Redesigning a minibinder for the kinase RsbW

The target is the serine-protein kinase RsbW from Stappiaceae, or possibly one domain of it.

Target sequence: MTSVLGTLEVANELDELSRIYTFLDDLAARHGLDDHIRRHLSLIVEELFSNTVSYGYPEAVADTIKTELTKEGDRLILTLEDHATSFDTGTAPVLDMTEMSAEDMSVGGLGLFLVHQVSEEVSHSRKDGTNTTRVVLRLGSNGSDQN

Starting minibinder: MTLEELLAWLKFQLEENIKNAAVVPPHLKEDKRAVYMGPDPFSPAGKAEIEKLDIMADIHRRKNTTRAEITLELIKQTEEKIKAAQ

Backbone model:
């Protein structure tokens, strides 16, 4: 069963993270998400949002960034939608953290590294000028099913 | 990269996140007027600018705190993997 837990639209401004934090804290309280999941959601959204705002609008064009949290069984699906310019204009790429060298890791890739470490899946797509970033988190531990 | 190299990198990052979370922004120092370069702080525009700086300082601190907490989780996981391999 898939249900939308919440949706928030904010301007492409870094200070809008204050609203995003409140949104996630409220959803976690409302839906009984433990601190572990809440913390991971906060990291994911702040890193992805900050990257989009910092690198996605070189012409300072106003946009609305939509954050949506959906529950599907034992998974949370977080999506961010924006109309930012493609990152191929010199933005940081998504790295495969499983093969990073010590030199690569010292460049300041901590944020994206952490996102990939706490996420079951991270994917990106662009269609008709709309960028969608999709992140999947697993809610439950496998041990609870056996007892 | 070995688990030991990963652990060392994570510990370095944890120290950096803690340092960054503890930094007192210039506008929150005792004499914040000495570092504030925006509109008259007693005007409506100046008050709005200072409020935005306060919001950004809170965001900065929370971002570094969250990174530190998750980095610590990974440190513990990496230490357990190292012990399991011994």
């Amino acid at each position: 069963m898939t249900s939308v837990l919440g949706t928030l639209e904010v301007a492409n401004e870094l200070d809008e993270l204050s609203r995003i934090y409140t949104f996630l804290d409220d959803l976690a309280a409302r839906h009984g998400l433990d601190d572990h999941i809440r913390r991971h959601l906060s990291l994911i959204v702040e890193e992805l949002f900050s990257n989009t705002v910092s690198y996605g609008y070189p012409e300072a064009v106003a946009d609305t960034i939509k954050t949506e949290l959906t529950k599907e069984g034992d998974r949370l699906i977080l999506t961010l939608e924006d109309h930012a310019t493609s990152f191929d204009t010199g933005t940081a790429p998504v790295l495969d953290m499983t093969e990073m060298s010590a030199e690569d890791m010292s460049v300041g890739g901590l944020g994206l590294f952490l996102v990939h470490q706490v996420s079951e899946e991270v994917s990106h797509s662009r269609k008709d000028g709309t960028n969608t970033t999709r992140v999947v988190l697993r809610l439950g531990s496998n041990g609870s099913d056996q007892n | 990269m070995t688990l030991e190299e990963l652990l060392a990198w994570l510990k370095f990052q944890l120290e950096e996140n803690i340092k960054n979370a503890a930094v007192v922004p210039p506008h929150l120092k005792e004499d914040k007027r000495a570092v504030y370069m925006g509109p008259d702080p007693f005007s409506p525009a100046g008050k709005a600018e200072i409020e935005k700086l306060d919001i950004m300082a809170d965001i900065h601190r929370r971002k570094n705190t969250t990174r530190a907490e998750i980095t610590l989780e990974l440190i513990k996981q990496t230490e357990e993997k190292i012990k399991a391999a011994q």

Every structure and outcome here is a computer prediction, and none comes from an assay.

Problem: The starting binder is the first template, the design to beat. What happens with glutamate in place of its Met1, histidine in place of Lys63 and isoleucine in place of Glu73? Met1 rests on the target's Ala102 and Met105, Lys63 lies against its Glu46, and Glu73 pairs with its Arg39 and hydrogen-bonds to its His40.

Solution: Computed binding goes down, and the template stays. His63 hydrogen-bonds to the target's Glu46, but Glu1 and Ile73 find no lasting partners. Losing a nonpolar contact and a salt bridge together may explain the drop.

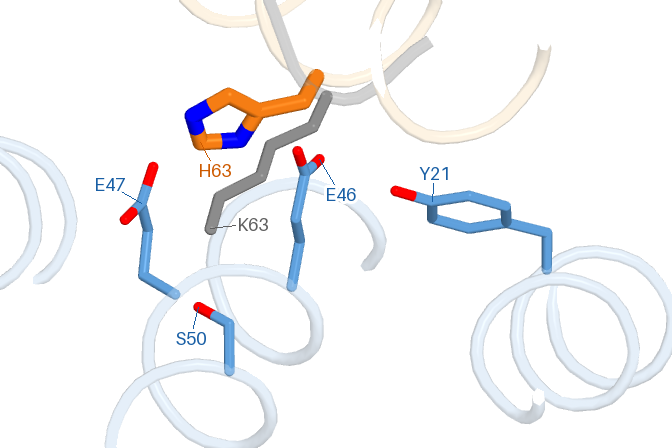
Histidine (new, orange) replaces Lys63 (old, gray) near the target's Tyr21, Glu46, Glu47 and Ser50 (blue). Each close-up shows one of several predicted models, with close polar atoms joined by dashes; the text goes by what most predictions agree on, which may be fewer bonds.

Problem: What about valine in place of Ile70, which sits on the binder's third helix against the target's Arg39, His40 and Leu43?

Solution: Computed binding holds steady, so the template stands. Valine loses the target's His40 but keeps Arg39 and Leu43, suggesting that a slightly smaller branched side chain suffices.

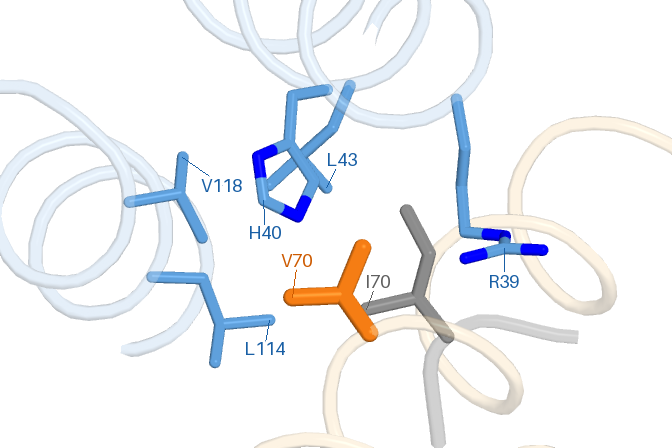
Valine replaces Ile70 near the target's Arg39, His40 and Leu43.

Problem: How does a variant fare with asparagine in place of Thr66, lysine in place of Glu73 and tyrosine in place of Leu74? The originals touch the target's Leu43, its Arg39 and His40, and its Gln117, respectively.

Solution: Computed binding is about the same, and nothing is kept. Lys73 has no stable partner, but Asn66 hydrogen-bonds to the backbone of the target's Arg39, and Tyr74 to that of Gln117 while reaching Leu114. These gains may offset the lost salt bridge.

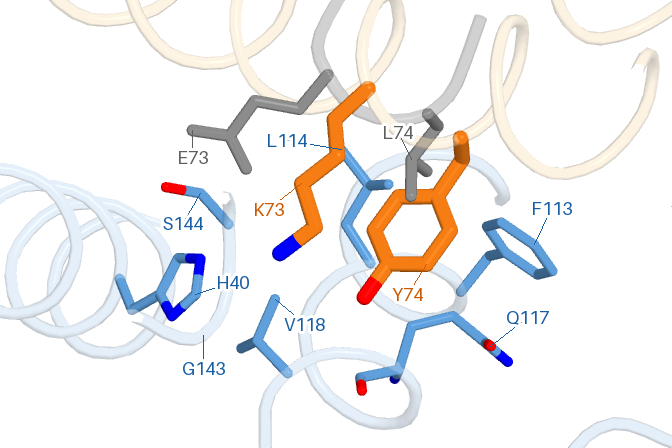
Tyrosine replaces Leu74 and lysine replaces Glu73 near the target's His40, Leu114 and Gln117.

Problem: What comes of tyrosine in place of Asn64, a third-helix residue with no lasting target contact?

Solution: Computed binding goes up, and this variant becomes the template. Tyr64 also stays clear of the target, but neighboring Lys63 now forms a salt bridge with the target's Glu46. The effect looks indirect, perhaps a steadier helix, since tyrosine generally suits helices better than asparagine does.

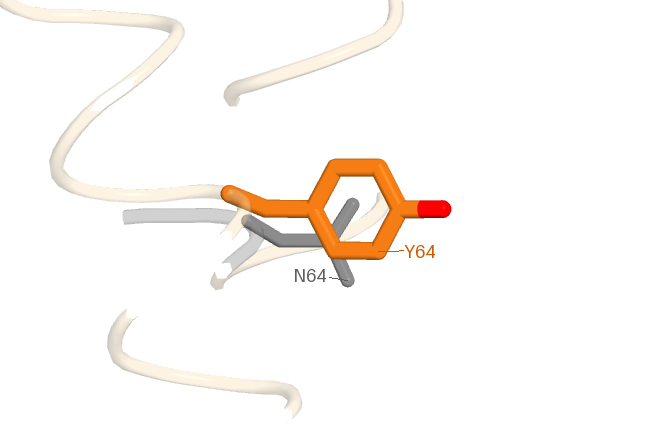
Tyrosine replaces Asn64, with no target residue close enough to draw.

Problem: What follows from asparagine in place of Gln13, aspartate in place of Phe42 and tyrosine in place of Arg67? Gln13, on the first helix, touches the target's Ser106 and Leu110, while Phe42 is in a loop, free of the target. Arg67 forms salt bridges with the target's Glu46 and Glu47 and leans on Leu114.

Solution: Computed binding hardly moves, leaving the template as it is. Asn13 keeps the target's Leu110, and Asp42 stays unengaged. Tyr67 nestles among the target's Leu43, Leu110, Gly111 and Leu114 and hydrogen-bonds to Glu47, apparently trading charge pairing for packing.

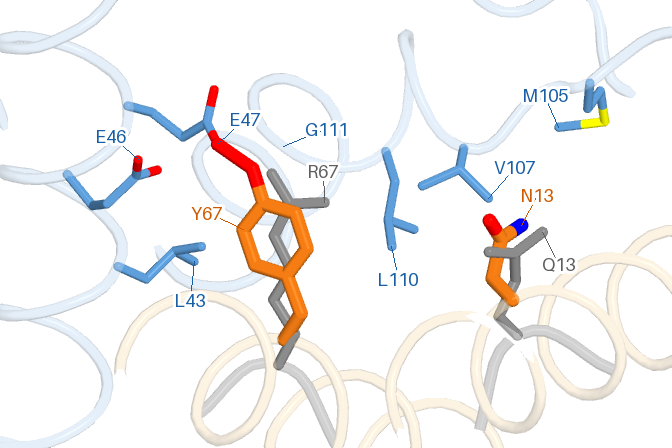
Tyrosine replaces Arg67 and asparagine replaces Gln13 near the target's Leu43, Glu47 and Leu110.

Problem: What about glutamine in place of Leu10, a first-helix residue that only grazes the target's Phe113?

Solution: Computed binding is essentially unchanged, as is the template. Gln10 makes no lasting contact, so the original touch probably contributed little.

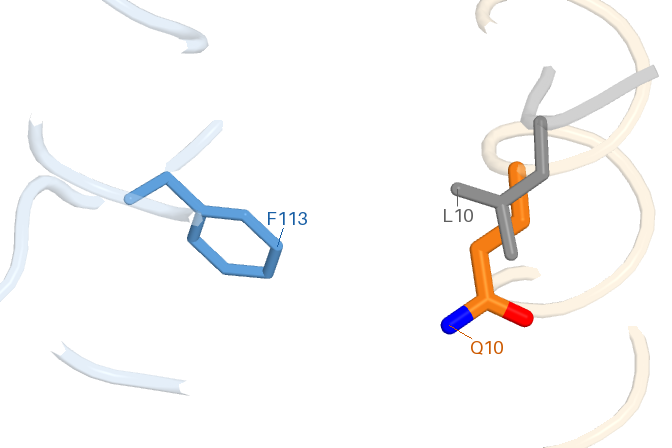
Glutamine replaces Leu10 near the target's Phe113.

Problem: What happens with serine in place of Arg62, glutamate in place of Arg67 and arginine in place of Glu69? Arg62 lies on the target's Tyr21, pairs with Asp25 and hydrogen-bonds to Ser42, though it is close to the positive Arg38. Arg67 pairs with the target's Glu46 and Glu47, and Glu69 with its Arg39.

Solution: Computed binding goes down sharply, and the swaps are dropped. Ser62 hydrogen-bonds to the target's Glu46, but Glu67 now faces its Glu47 and Arg69 faces its Arg39. Turning attraction into repulsion probably hurts, as may the loss of Arg62.

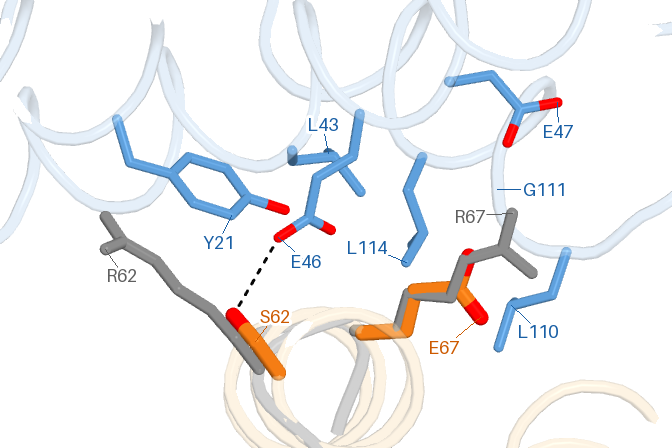
Glutamate replaces Arg67 and serine replaces Arg62 near the target's Tyr21, Glu46 and Glu47.

Problem: How about isoleucine in place of Gln13, serine in place of Gly38 and glutamate in place of Lys63? Gln13 meets the target's Ser106 and Leu110, and Lys63 pairs with its Glu46. Gly38 is a loop residue without a target partner.

Solution: Computed binding goes down, so the template remains. Ile13 touches the target's Leu110 and Phe113, while the binder's Trp9 loses both. Glu63 sits against the target's Glu46 with no salt bridge. Either disturbance could be responsible, and Ser38, though it makes no contact, cannot be excluded.

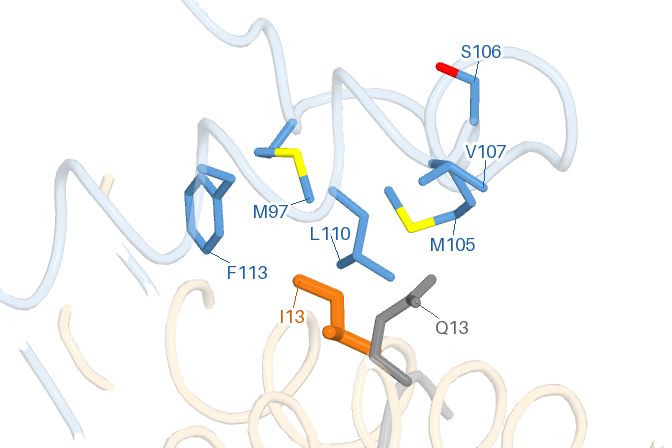
Isoleucine replaces Gln13 near the target's Met105, Leu110 and Phe113.

Problem: What does tyrosine in place of Arg67 do alone? The arginine engages the target's Glu46, Glu47 and Leu114.

Solution: Computed binding stays level, and the template keeps arginine. The ring again settles among the target's Leu43, Leu110, Gly111 and Leu114, with a hydrogen bond to Glu47. This partly greasy, partly acidic site seems to accept either residue.

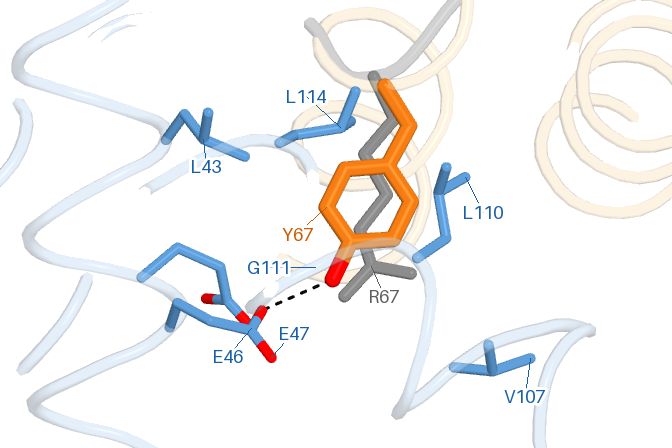
Tyrosine replaces Arg67 near the target's Leu43, Glu47, Leu110 and Leu114.

Problem: What results from tyrosine in place of Arg62, glutamate in place of Arg67 and histidine in place of Ile70? The arginines pair with the target's Asp25 and its Glu46 and Glu47, respectively, and Ile70 covers its Arg39, His40 and Leu43.

Solution: Computed binding goes down steeply, and the variant is set aside. The prediction cannot place this binder reliably, so its contacts are unknown. Removing both arginines and making a nonpolar contact polar is plausibly too much at once.

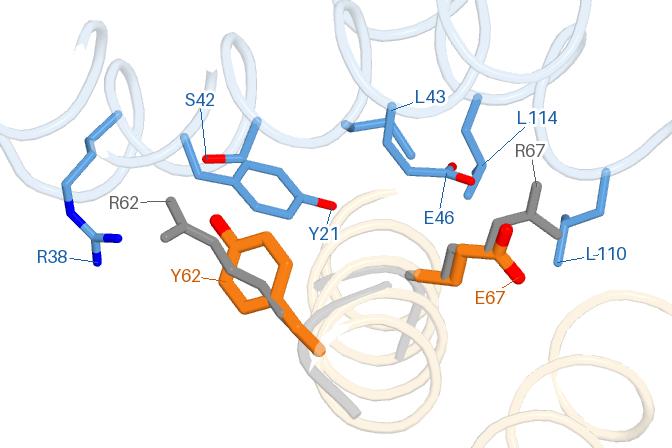
Glutamate replaces Arg67 and tyrosine replaces Arg62, overlaid on the template's pose near the target's Tyr21, Ser42 and Glu46.

Problem: What about only asparagine in place of Gln13, which touches the target's Ser106 and Leu110?

Solution: There is no real change in computed binding, and the template stays. The shorter amide keeps the target's Leu110 and gives up Ser106, a contact that appears dispensable.

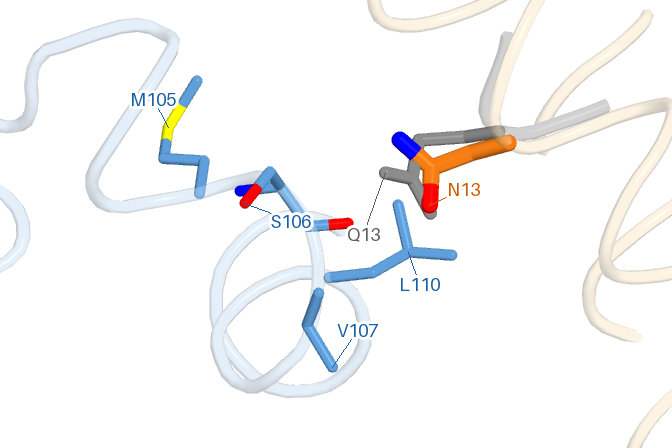
Asparagine replaces Gln13 near the target's Ser106 and Leu110.

Problem: How does the binder respond to serine in place of Asn17, a first-helix residue that just brushes the target's Leu110?

Solution: Computed binding is much as before, so the swap is not adopted. Serine brushes the same leucine, and the binder's Ile70 picks up the target's Leu114. Position 17 seems peripheral.

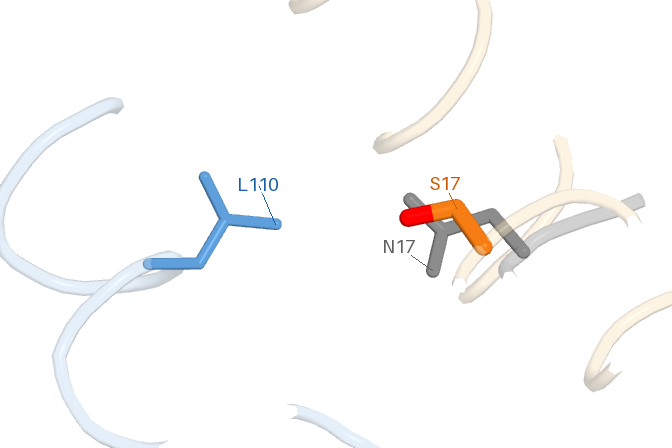
Serine replaces Asn17 near the target's Leu110.

Problem: What happens with methionine in place of Gln13, serine in place of Arg62 and tyrosine in place of Arg67? The originals contact the target's Ser106 and Leu110; its Tyr21, Asp25 and Ser42; and its Glu46, Glu47 and Leu114.

Solution: Computed binding goes down, and the template holds. Met13 reaches the target's Met105 and Leu110, and Tyr67 takes up much the same site as before. Ser62 scarcely reaches the target's Tyr21, and Lys63 loses its salt bridge. Since Tyr67 alone is neutral, losing Arg62 is the likeliest cause, though Met13 may contribute.

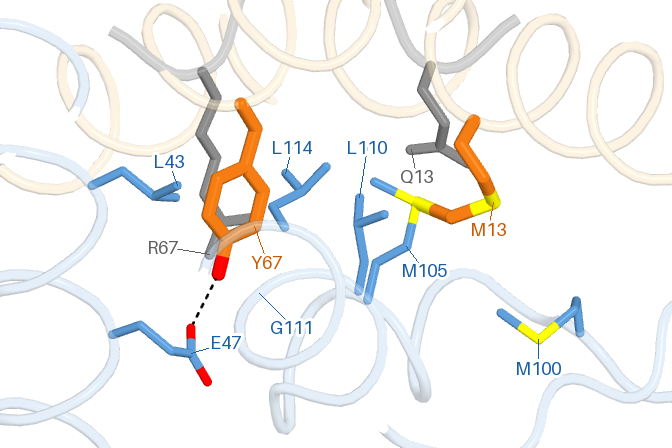
Tyrosine replaces Arg67 and methionine replaces Gln13 near the target's Glu47, Met105 and Leu110.

Problem: What comes of phenylalanine in place of Ile55, tyrosine in place of Arg62 and phenylalanine in place of Leu74? Along the third helix, the originals meet the target's Asp15; its Tyr21, Asp25 and Ser42; and its Gln117.

Solution: Computed binding goes down a long way, and none is kept. Phe55 adds the target's Ser18, and Phe74 adds its Leu114 and Val118. Tyr62 retains the target's Tyr21 and Ser42 but cannot form a salt bridge with Asp25. The extra packing seems unable to compensate, although the rings' bulk could itself be a problem.

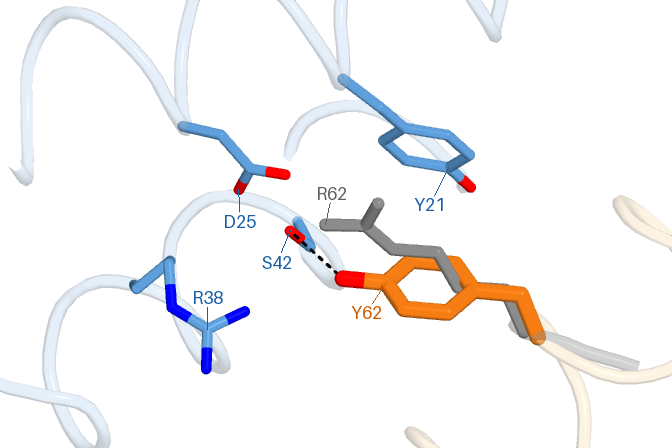
Tyrosine replaces Arg62 near the target's Tyr21, Asp25, Arg38 and Ser42.

Problem: What about glutamine in place of Phe12, a first-helix residue in faint contact with the target's Ser106?

Solution: Computed binding shows little difference, and the template is unchanged. Gln12 has no stable partner, while the binder's Met1 finds the target's Thr98. The ring apparently adds little to the interface.

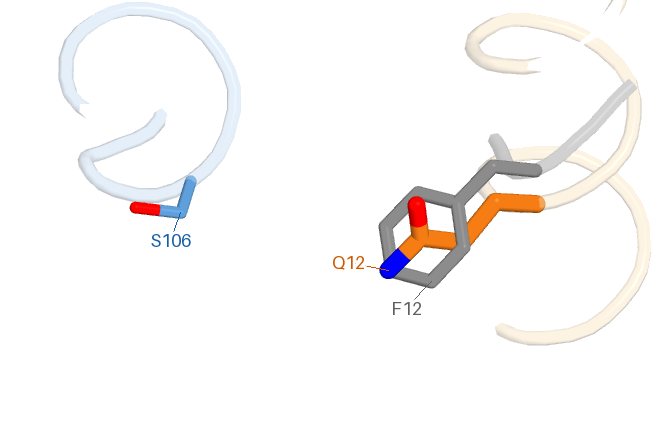
Glutamine replaces Phe12 near the target's Ser106.

Problem: How does a variant fare with serine in place of Asn17, leucine in place of Ile55 and lysine in place of Leu74? The originals respectively skim the target's Leu110, rest on its Asp15 and lie against its Gln117.

Solution: Computed binding stays about even, so the template continues. Ser17 still skims the target's Leu110, Leu55 shifts to its Ser18, and Lys74 hydrogen-bonds to its Gln117. These positions appear tolerant of such changes.

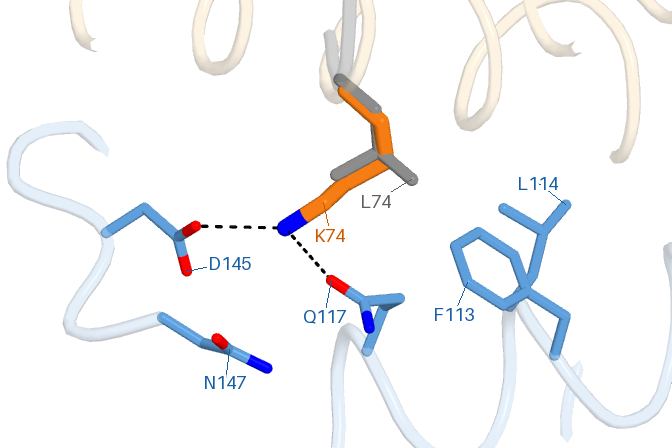
Lysine replaces Leu74 near the target's Phe113, Leu114 and Gln117.

Problem: What happens with serine in place of Asn17, leucine in place of Tyr36 and tyrosine in place of Arg67? Asn17 skims the target's Leu110, and Arg67 engages its Glu46, Glu47 and Leu114. Tyr36, on the second helix, has no lasting target contact.

Solution: Computed binding goes up, and all three swaps enter the template. Tyr67 fills its familiar site, Ser17 still skims the target's Leu110, and Leu36 stays off the target. The binder's Met1, Ile70 and Leu74 gain the target's Met105, Leu114 and Phe113, respectively. Ser17 and Tyr67 are each neutral alone, so the gain may come from Leu36 or from the combination. The contacts do not settle which.

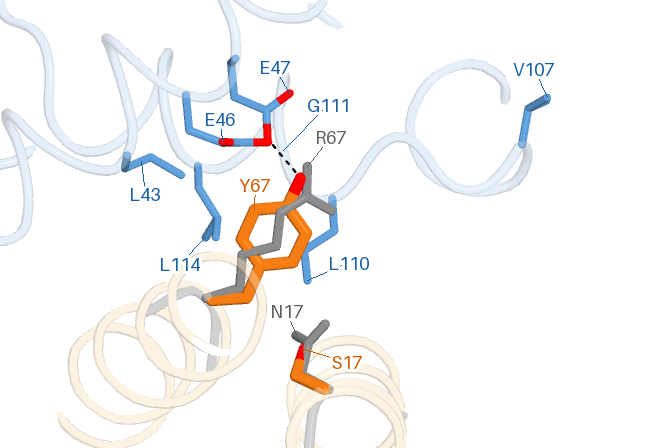
Tyrosine replaces Arg67 and serine replaces Asn17 near the target's Leu43, Glu47, Leu110 and Leu114.

Problem: What follows from alanine in place of Lys52, valine in place of Ile59 and leucine in place of Ile70? Lys52 touches the target's Asp15, Ile59 spans its Asp15, Leu17, Ser18 and Tyr21, and Ile70 covers its Arg39, His40, Leu43 and Leu114.

Solution: Computed binding goes down markedly, and the template stays. Ala52 loses contact, Val59 keeps only the target's Tyr21, and Leu70 only its His40 and Leu114. The binder's Glu73 also lets go of the target's Arg39 and His40. Together, these modest-looking swaps probably loosen the fit along the helix.

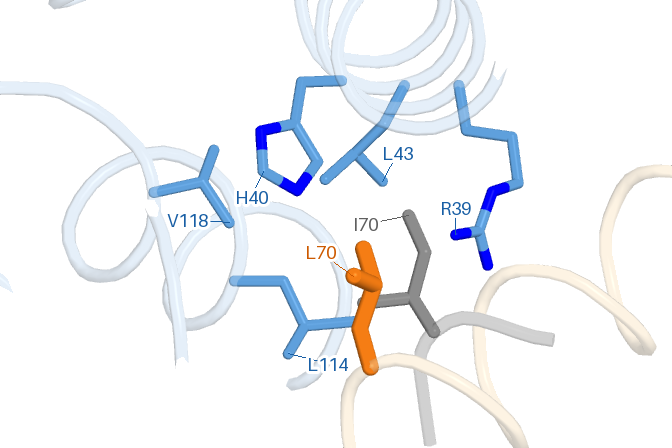
Leucine replaces Ile70 near the target's Arg39, His40, Leu43 and Leu114.

Problem: What about leucine in place of Ile59, tyrosine in place of Arg62 and leucine in place of Glu73? Ile59 spans the target's Asp15, Leu17, Ser18 and Tyr21. Arg62 engages its Tyr21, Asp25 and Ser42, and Glu73 its Arg39 and His40.

Solution: Computed binding goes down heavily, and the swaps are discarded. Leu59 preserves the isoleucine's contacts, but Tyr62 loses the target's Asp25, and Leu73 only grazes its Arg39 and Asn147. The missing salt bridges are the likely reason.

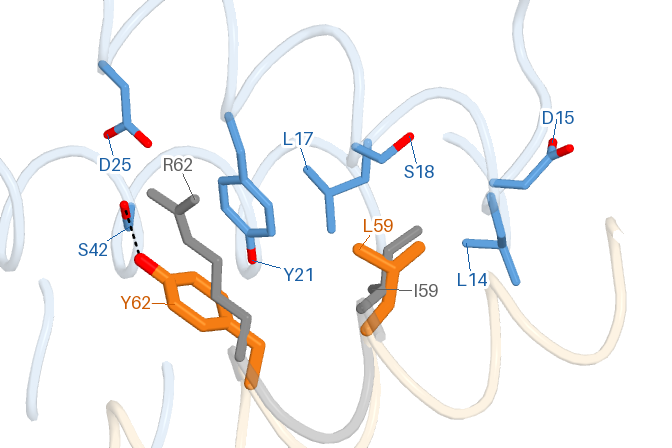
Leucine replaces Ile59 and tyrosine replaces Arg62 near the target's Leu17, Tyr21 and Asp25.

The best design overall carries Ser17, Leu36, Tyr64 and Tyr67. Its computed binding is higher than the starting binder's, and its interface is confidently predicted.

Final sequence: MTLEELLAWLKFQLEESIKNAAVVPPHLKEDKRAVLMGPDPFSPAGKAEIEKLDIMADIHRRKYTTYAEITLELIKQTEEKIKAAQ

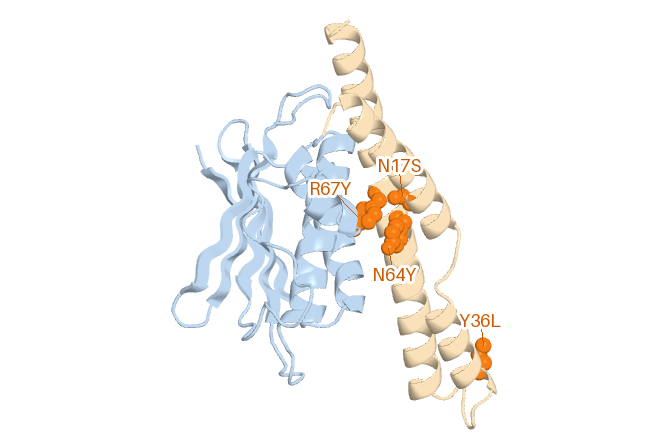
The final complex, with the target pale blue, the binder pale orange and the changed side chains as orange spheres.

For this target, the predictions favor a binder whose third helix combines snug packing with matched charges. Binder Ile55, Met56 and Ile59 cover the target's surface from Leu14 to Tyr21, while Thr66 and Ile70 sit on its Leu43. Position 70 accepts isoleucine or valine. On the first helix, Trp9 supplies a large ring for the target's Met105, Leu110 and Phe113.

Arginine is favored at binder position 62, opposite the target's Asp25. Every variant replacing it has lower computed binding, though each also carries other swaps. Position 67 suits arginine or tyrosine, both able to engage the target's Glu47 and nearby leucine. Lysine at 63 complements the target's Glu46, and glutamates at 69 and 73 complement its Arg39, with 73 looking negotiable. Binder positions 10, 12, 17 and 74 seem forgiving, while tyrosine at 64 raises computed binding without touching the target.

The predictions argue against acidic residues at binder positions 63 and 67, a positive charge at 69, and shrinking or reshaping several of the third helix's packing residues at once.